# A helical minibinder against a Deinococcus DUF6960 family protein

Target, a DUF6960 family protein from Deinococcus: MEKVRRFGLYPWFEEHGVHLVHSDDLDAWRALGPYGRVFELLGEEGEYLALGYGDQIFWVRPELWRELRDVPFGVGDRVQTQDRIEGIIYEALWHHQHEQAFYLILKQGRRTTKRYSKYDLT

Starting minibinder, 66 residues: MSRKAEALMRELLRIQRRLARIERLLDRQSGGSGSEVSRRIRSRYDRNREKLSRVSRMLEEEMRRQ

This is the structural model for those sequences.
Amino acid sequence: MEKVRRFGLYPWFEEHGVHLVHSDDLDAWRALGPYGRVFELLGEEGEYLALGYGDQIFWVRPELWRELRDVPFGVGDRVQTQDRIEGIIYEALWHHQHEQAFYLILKQGRRTTKRYSKYDLT
Amino acid sequence: MSRKAEALMRELLRIQRRLARIERLLDRQSGGSGSEVSRRIRSRYDRNREKLSRVSRMLEEEMRRQ
Repeated sequence: MEKVRRFGLYPWFEEHGVHLVHSDDLDAWRALGPYGRVFELLGEEGEYLALGYGDQIFWVRPELWRELRDVPFGVGDRVQTQDRIEGIIYEALWHHQHEQAFYLILKQGRRTTKRYSKYDLT
Repeated sequence: MSRKAEALMRELLRIQRRLARIERLLDRQSGGSGSEVSRRIRSRYDRNREKLSRVSRMLEEEMRRQ
């Protein structure tokens, strides 16, 4: 049986404190800007959660983690649109008003700007 | 040692520590090396190994300028 993928939010701002993020990851974490992004929970190590976003991984304390339900895709996933065009997800973001993830994809290596929901992709 | 070389050394050590954390994460996976989760974690490992190689080369070049 395959493990179910877990996704969530980490709505961190500087005022929450740098202690919530492993010191080795802090510069990359700031550069990414974590608010509004949908992370994959890859596992746990000591007092930290390991969060993935594309090819990046960050260790953060669990205090701000908000697990999401019904999120089927993450950054780096290979997906197909309804017109059968293949793409790779390069951003996974949370629409707070609609309470669902939306995605941006690369088509043939080029970034596109259309916002896809889980219902638009396979 | 120059300040640039010291900064590169600190970065090298950070990357090495991150690789150790990723290895421990992989060891905890019960689905084996062929699972999708393990593959996604291993992708991050490979990315950090590439960065380690680049930083190591930059440090070697900086040390040569001494």

The site on the target combined a hydrophobic strand surface, formed by Leu42, Ala50, Ile57 and Trp59, with several acidic residues. Helix 1 of the binder directed Arg14, Arg17, Arg18 and Arg21 toward the target helix bearing Asp24 and Asp25, while its Ile22, Arg24 and Leu25 lay against the strands. Helix 2 ran past target Glu40 and Leu42 to the turn at Gly54 and Asp55.

Everything said here about structures and binding comes from computational predictions, not from measurements. Each candidate made one replacement in the parent sequence, meaning the best binder design up to that point.

## The Asp24 patch, the Asp55 turn and their surroundings

R44Y replaced a helix 2 arginine that lay against target Leu42, Gly52, Asp55, Gln56 and Ile57 and hydrogen-bonded to the backbone of Gly54 and Gln56. The modelled interaction got weaker, and the arginine stayed. Tyrosine still met target Asp55, Gln56 and Ile57 but made none of the other contacts. A bulky, rigid ring may have fitted poorly so close to the target backbone.

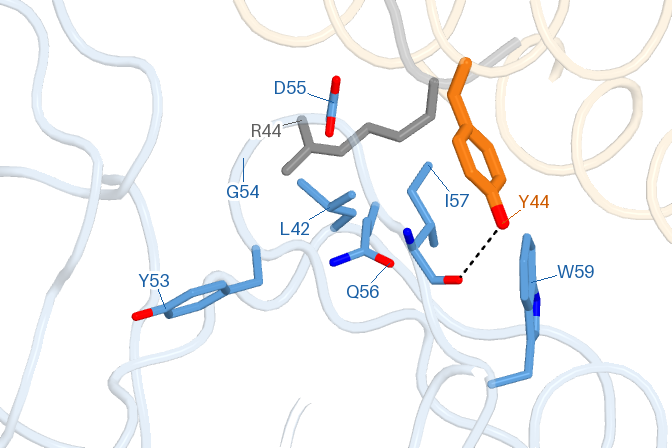
R44Y, with the old side chain in gray, the new one in orange, and target residues including Leu42, Asp55, Gln56 and Ile57 in blue. The close-ups each come from a single predicted structure, whose polar contacts are dashed; some don't hold up in repeat predictions, and the text doesn't count them.

In helix 1, R17G removed a side chain that formed a salt bridge with target Asp24. The result was a predicted loss, and the candidate was dropped. Glycine only grazed Asp24. The missing charge pair was the likely cause, although glycine also tends to destabilize helices.

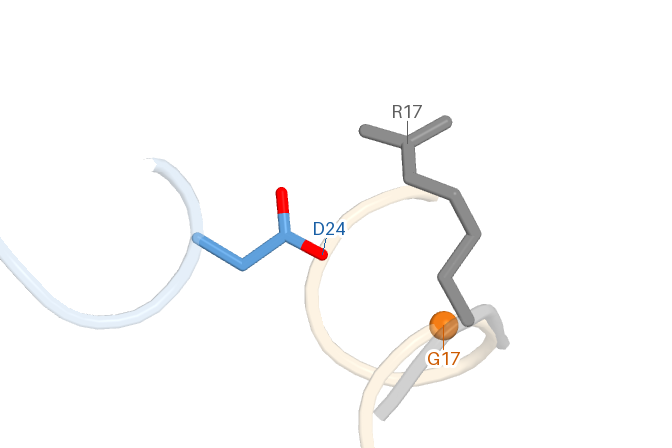
R17G beside target Asp24.

S30A changed a serine in the binder's loop that had only marginal contact with target Lys3. Predicted binding was about the same, so the parent sequence stood. Alanine had no consistent partner on the target, suggesting that the serine's glancing contact had contributed little.

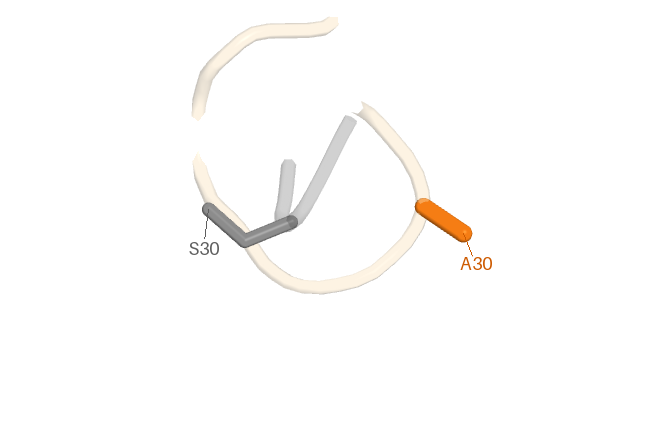
S30A, with the old binder laid onto the new pose and no target residue near enough to draw.

Binder Arg47, in helix 2, rested against target Asp55 and formed a salt bridge with it; R47Y exchanged it for tyrosine. This was predicted to boost binding, and the candidate became the parent sequence. Tyrosine kept the contact with Asp55 without the charge pairing. An exposed salt bridge often yields little because water competes for both partners, and a less flexible ring may have covered the turn more favorably, but the contacts alone did not explain the gain.

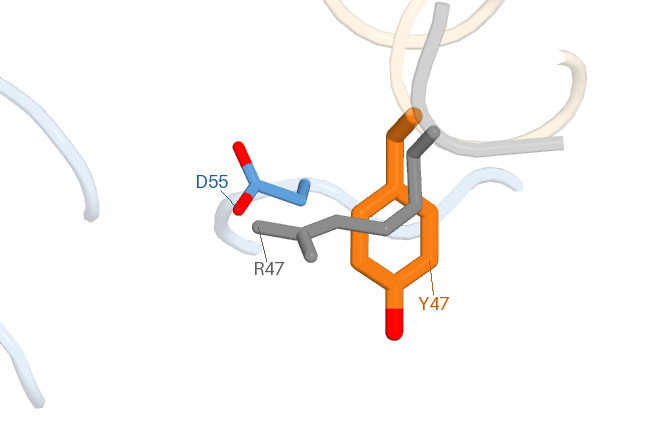
R47Y beside target Asp55.

E23V put valine in place of a helix 1 glutamate that had no lasting contact with the target. The modelled interaction was essentially unchanged, and the replacement was not kept. Valine did not engage the target either, which probably explained why losing the charge mattered little.

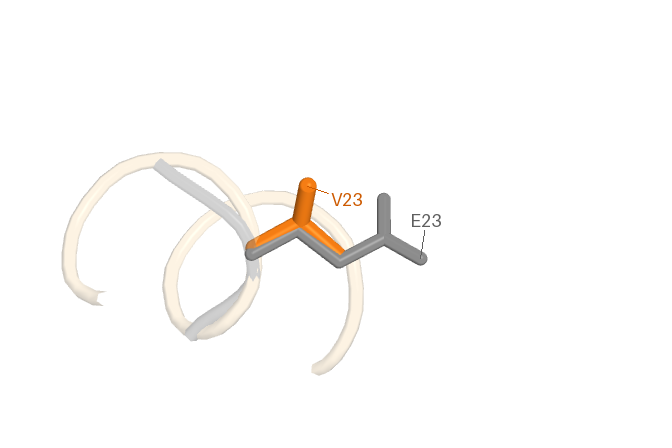
E23V, with no target residue close enough to show.

R17E reversed the charge of the binder arginine that paired with target Asp24. A large predicted loss followed, and Arg17 was retained. Glutamate hardly reached Asp24, and packing was also lost between binder Arg21 and target Asp24 and between binder Arg44 and target Gln56. A new salt bridge from binder Arg28 to target Glu45 did not compensate. Taken with R17G, this suggested that removing the attraction to Asp24 was costly and that adding repulsion disturbed the interface more widely.

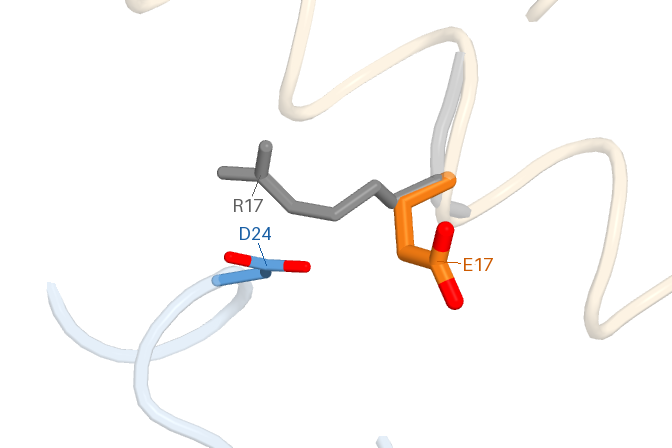
R17E beside target Asp24.

## The strand surface and its borders

L25V shortened a helix 1 leucine that sat on target Gly43 and Ala50. It was predicted to diminish binding and was set aside. Valine only skimmed target Leu42, Gly43, Glu45, Ala50 and Trp59, and binder Arg28 lost its hydrogen bond to the backbone of target Glu44. Glycine and alanine project very little from a strand, so leucine's reach was probably needed to meet them.

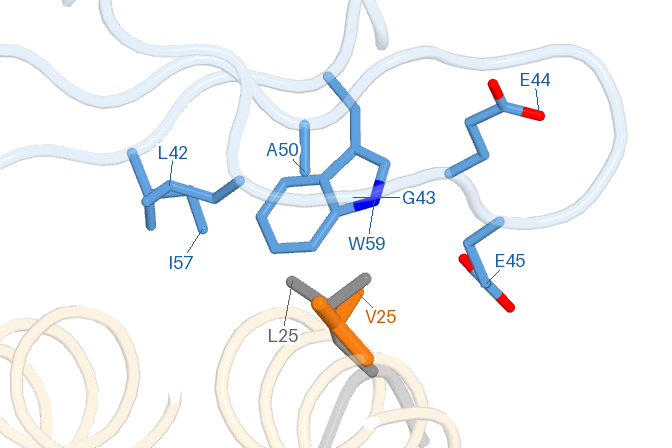
L25V among target residues including Leu42, Gly43, Ala50 and Trp59.

R44E placed an acid where the binder's arginine contacted target Leu42, Asp55, Gln56 and Ile57 and hydrogen-bonded to the backbone of Gly54 and Gln56. The modelled interaction got much weaker, and the candidate was discarded. The binder could no longer be placed reliably, so no new contacts could be assigned. A carboxylate was plausibly repelled by target Asp55 and the nearby backbone oxygens.

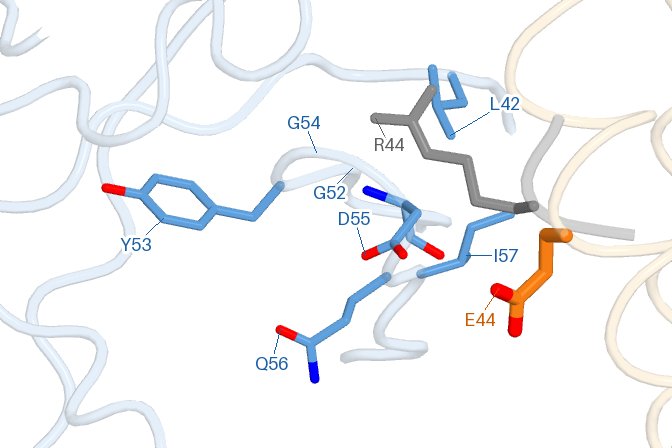
R44E with target Leu42 and the segment from Gly52 to Ile57.

With R28M, methionine replaced the helix 1 arginine that hydrogen-bonded to the backbone of target Glu44. There was no clear predicted gain or loss, and the parent sequence was unchanged. Methionine made only faint contact with target Glu44 and Glu45, so the hydrogen bond appeared to be dispensable.

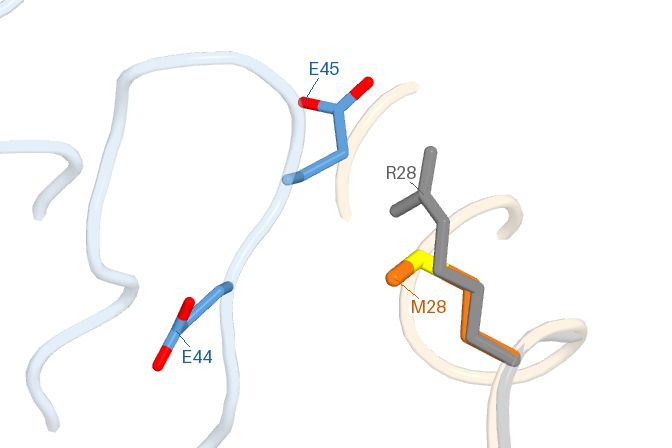
R28M near target Glu44 and Glu45.

R44D substituted aspartate for the binder arginine that spanned target Leu42 and the stretch from Gly54 to Ile57. The predicted loss was large, and the replacement was rejected. As with glutamate, no trustworthy bound arrangement emerged. Two acids of different length had fared alike, which pointed to negative charge as the likely problem.

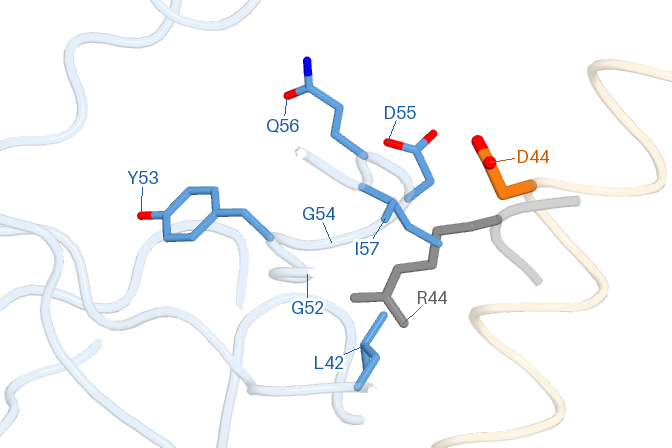
R44D with target Leu42 and the turn around Asp55.

S38A altered a helix 2 serine with no regular target contact. Binding was predicted to stay level, and the serine remained. Alanine likewise stayed clear of the target, and its greater preference for helices brought no evident benefit.

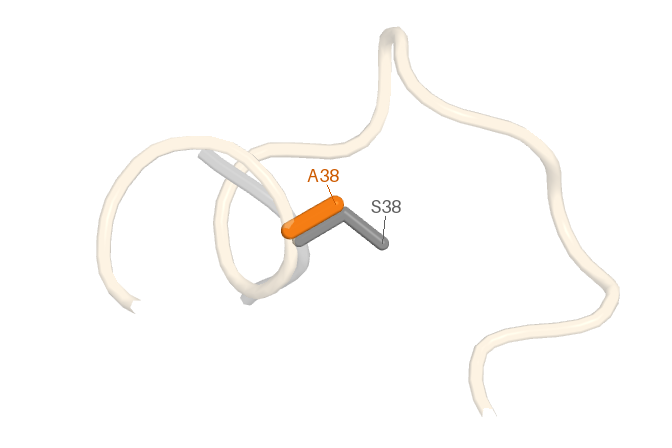
S38A, with no target residue within drawing distance.

R44A cut the binder's arginine back to a methyl group, at the position that touched target Leu42, Asp55, Gln56 and Ile57 and bonded to the backbone of Gly54 and Gln56. The modelled interaction got stronger, and this candidate, now R44A/R47Y, became the parent sequence.

Alanine touched only target Ile57, and contacts shifted along helix 2. Binder Val37 gained contact with target Leu42, while binder Glu36 met target Arg5 and came near the like-charged target Asp77. Binder Arg40 lost its contacts with target Arg5 and Glu40, including the salt bridge to the latter. A small side chain may have let the helix settle more snugly on the strands. On that reading, arginine's hydrogen bonds had partly offset its bulk, tyrosine had brought bulk without those bonds, and the acids had carried an unsuitable charge.

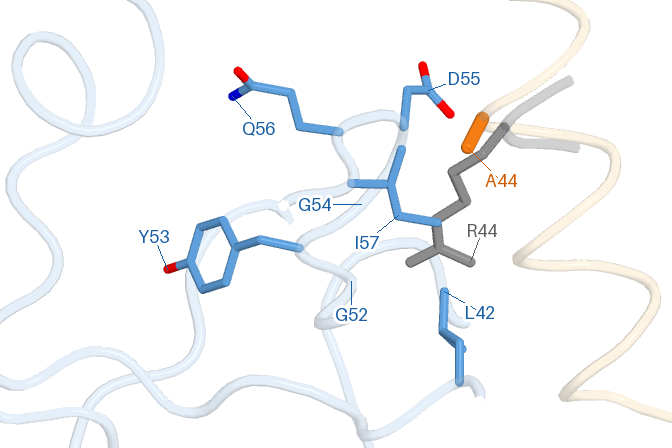
R44A with target residues including Leu42, Asp55 and Ile57.

## Along the two binder helices

Farther along helix 2, M58Q replaced a methionine that made no sustained contact with the target. The prediction hardly moved, and the replacement was not carried forward. Glutamine found no partner either, so polarity here seemed to matter little to the interface.

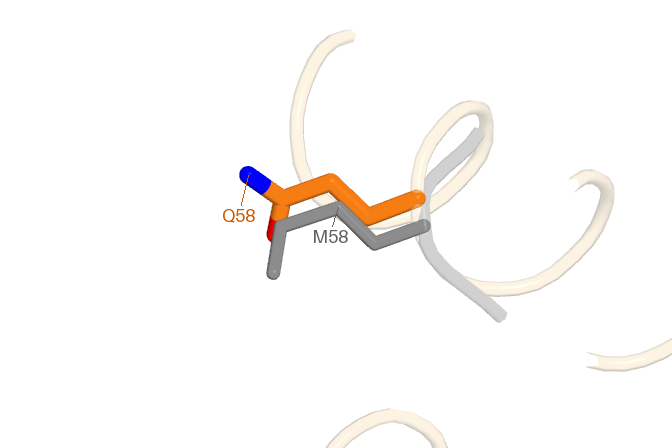
M58Q, with no target residue near enough to appear.

M63L exchanged another methionine outside the interface, near the binder's C terminus. The modelled interaction held steady, leaving the parent sequence as it was. Leucine also lay away from the target, as expected for a conservative replacement at a remote position.

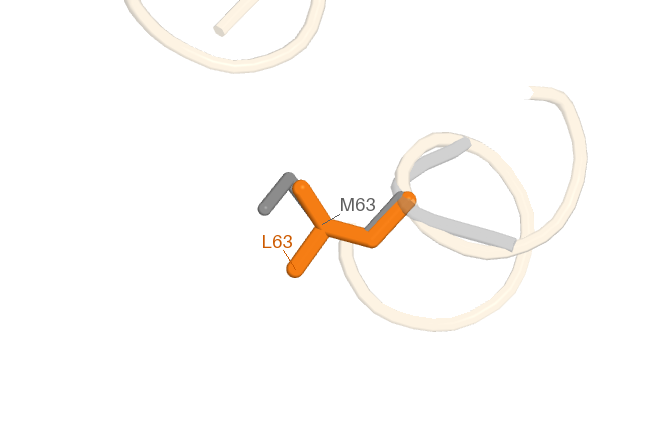
M63L, with no target residue in range.

S43R introduced arginine at a helix 2 serine that hydrogen-bonded to target Asp55. It proved neutral for predicted binding and was not adopted. The arginine did form a salt bridge with Asp55. Trading one polar contact for another, while restraining a long side chain, may have left no net benefit.

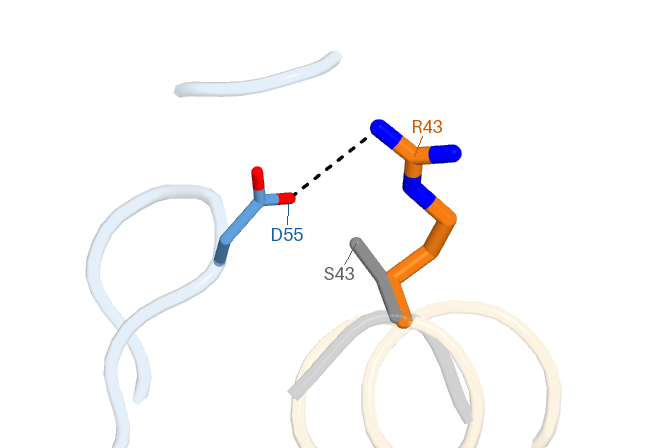
S43R beside target Asp55.

E23V was tried again, this time on the R44A/R47Y parent sequence, where binder Glu23 still lacked a stable target contact. Predicted binding was again about equal, and the glutamate stayed. Valine remained out of contact, while binder Leu25 gained packing against target Leu42 and binder Arg24 lost packing against target Glu45. Those shifts were presumably minor or offset each other.

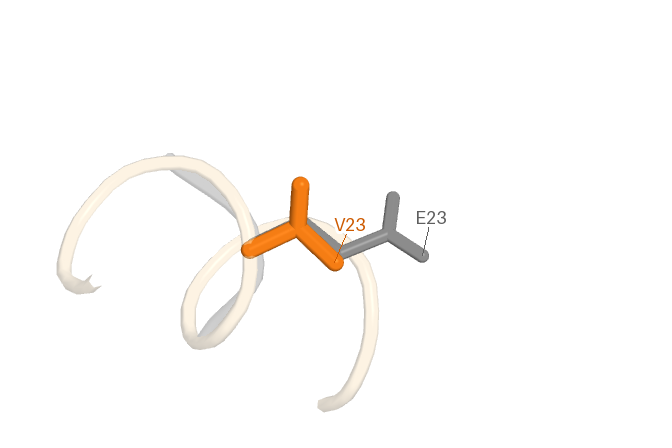
E23V in the R44A/R47Y binder, with no target residue close enough to draw.

E36P put proline near the start of helix 2, where the binder's glutamate leaned on target Arg5 and lay close to the negative charge of target Asp77. The modelled interaction was neither clearly stronger nor weaker, and the replacement was not kept. Proline preserved the contact with Arg5 and removed the like-charge pairing. It is often tolerated in the first turn of a helix, and any relief from repulsion may have been balanced by lost attraction to Arg5.

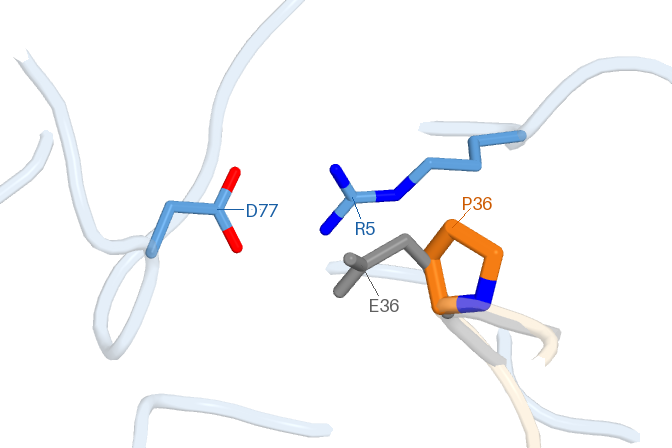
E36P with target Arg5 and Asp77.

## The whole interface

The best design was R44A/R47Y, which showed a large predicted gain over the starting minibinder and a confidently modelled interface.

Final sequence: MSRKAEALMRELLRIQRRLARIERLLDRQSGGSGSEVSRRIRSAYDYNREKLSRVSRMLEEEMRRQ

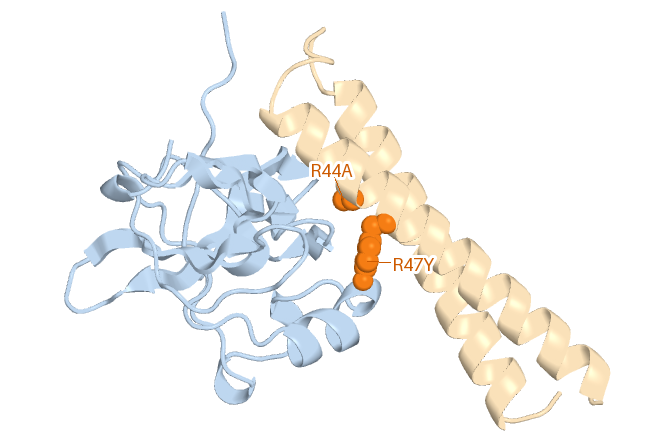
The final complex, with the target in pale blue, the binder in pale orange, and the side chains changed by R44A/R47Y as orange spheres.

On helix 1, the predictions favored positive charge facing target Asp24 and Asp25. Binder Arg17 was the directly tested case, while the roles of its neighbors Arg14, Arg18 and Arg21, and of Arg24 opposite target Glu45, rested on contacts alone. Hydrophobic side chains covered the strands: binder Ile22 met target Ile57 and Trp59, binder Val37 and Ile41 met target Leu42, and leucine was preferred to valine at binder position 25.

On helix 2, the predictions favored a small, uncharged alanine at position 44, against target Ile57, and tyrosine at position 47, against target Asp55 and Gln56. The alanine was tested only with that tyrosine present. Salt bridges to Asp55 offered no predicted advantage, and neither did the replacements tried at binder positions 23, 28, 30, 36, 38, 58 and 63. The predictions argued most strongly against acids at binder positions 17 and 44, and also against glycine at 17, valine at 25 and tyrosine at 44.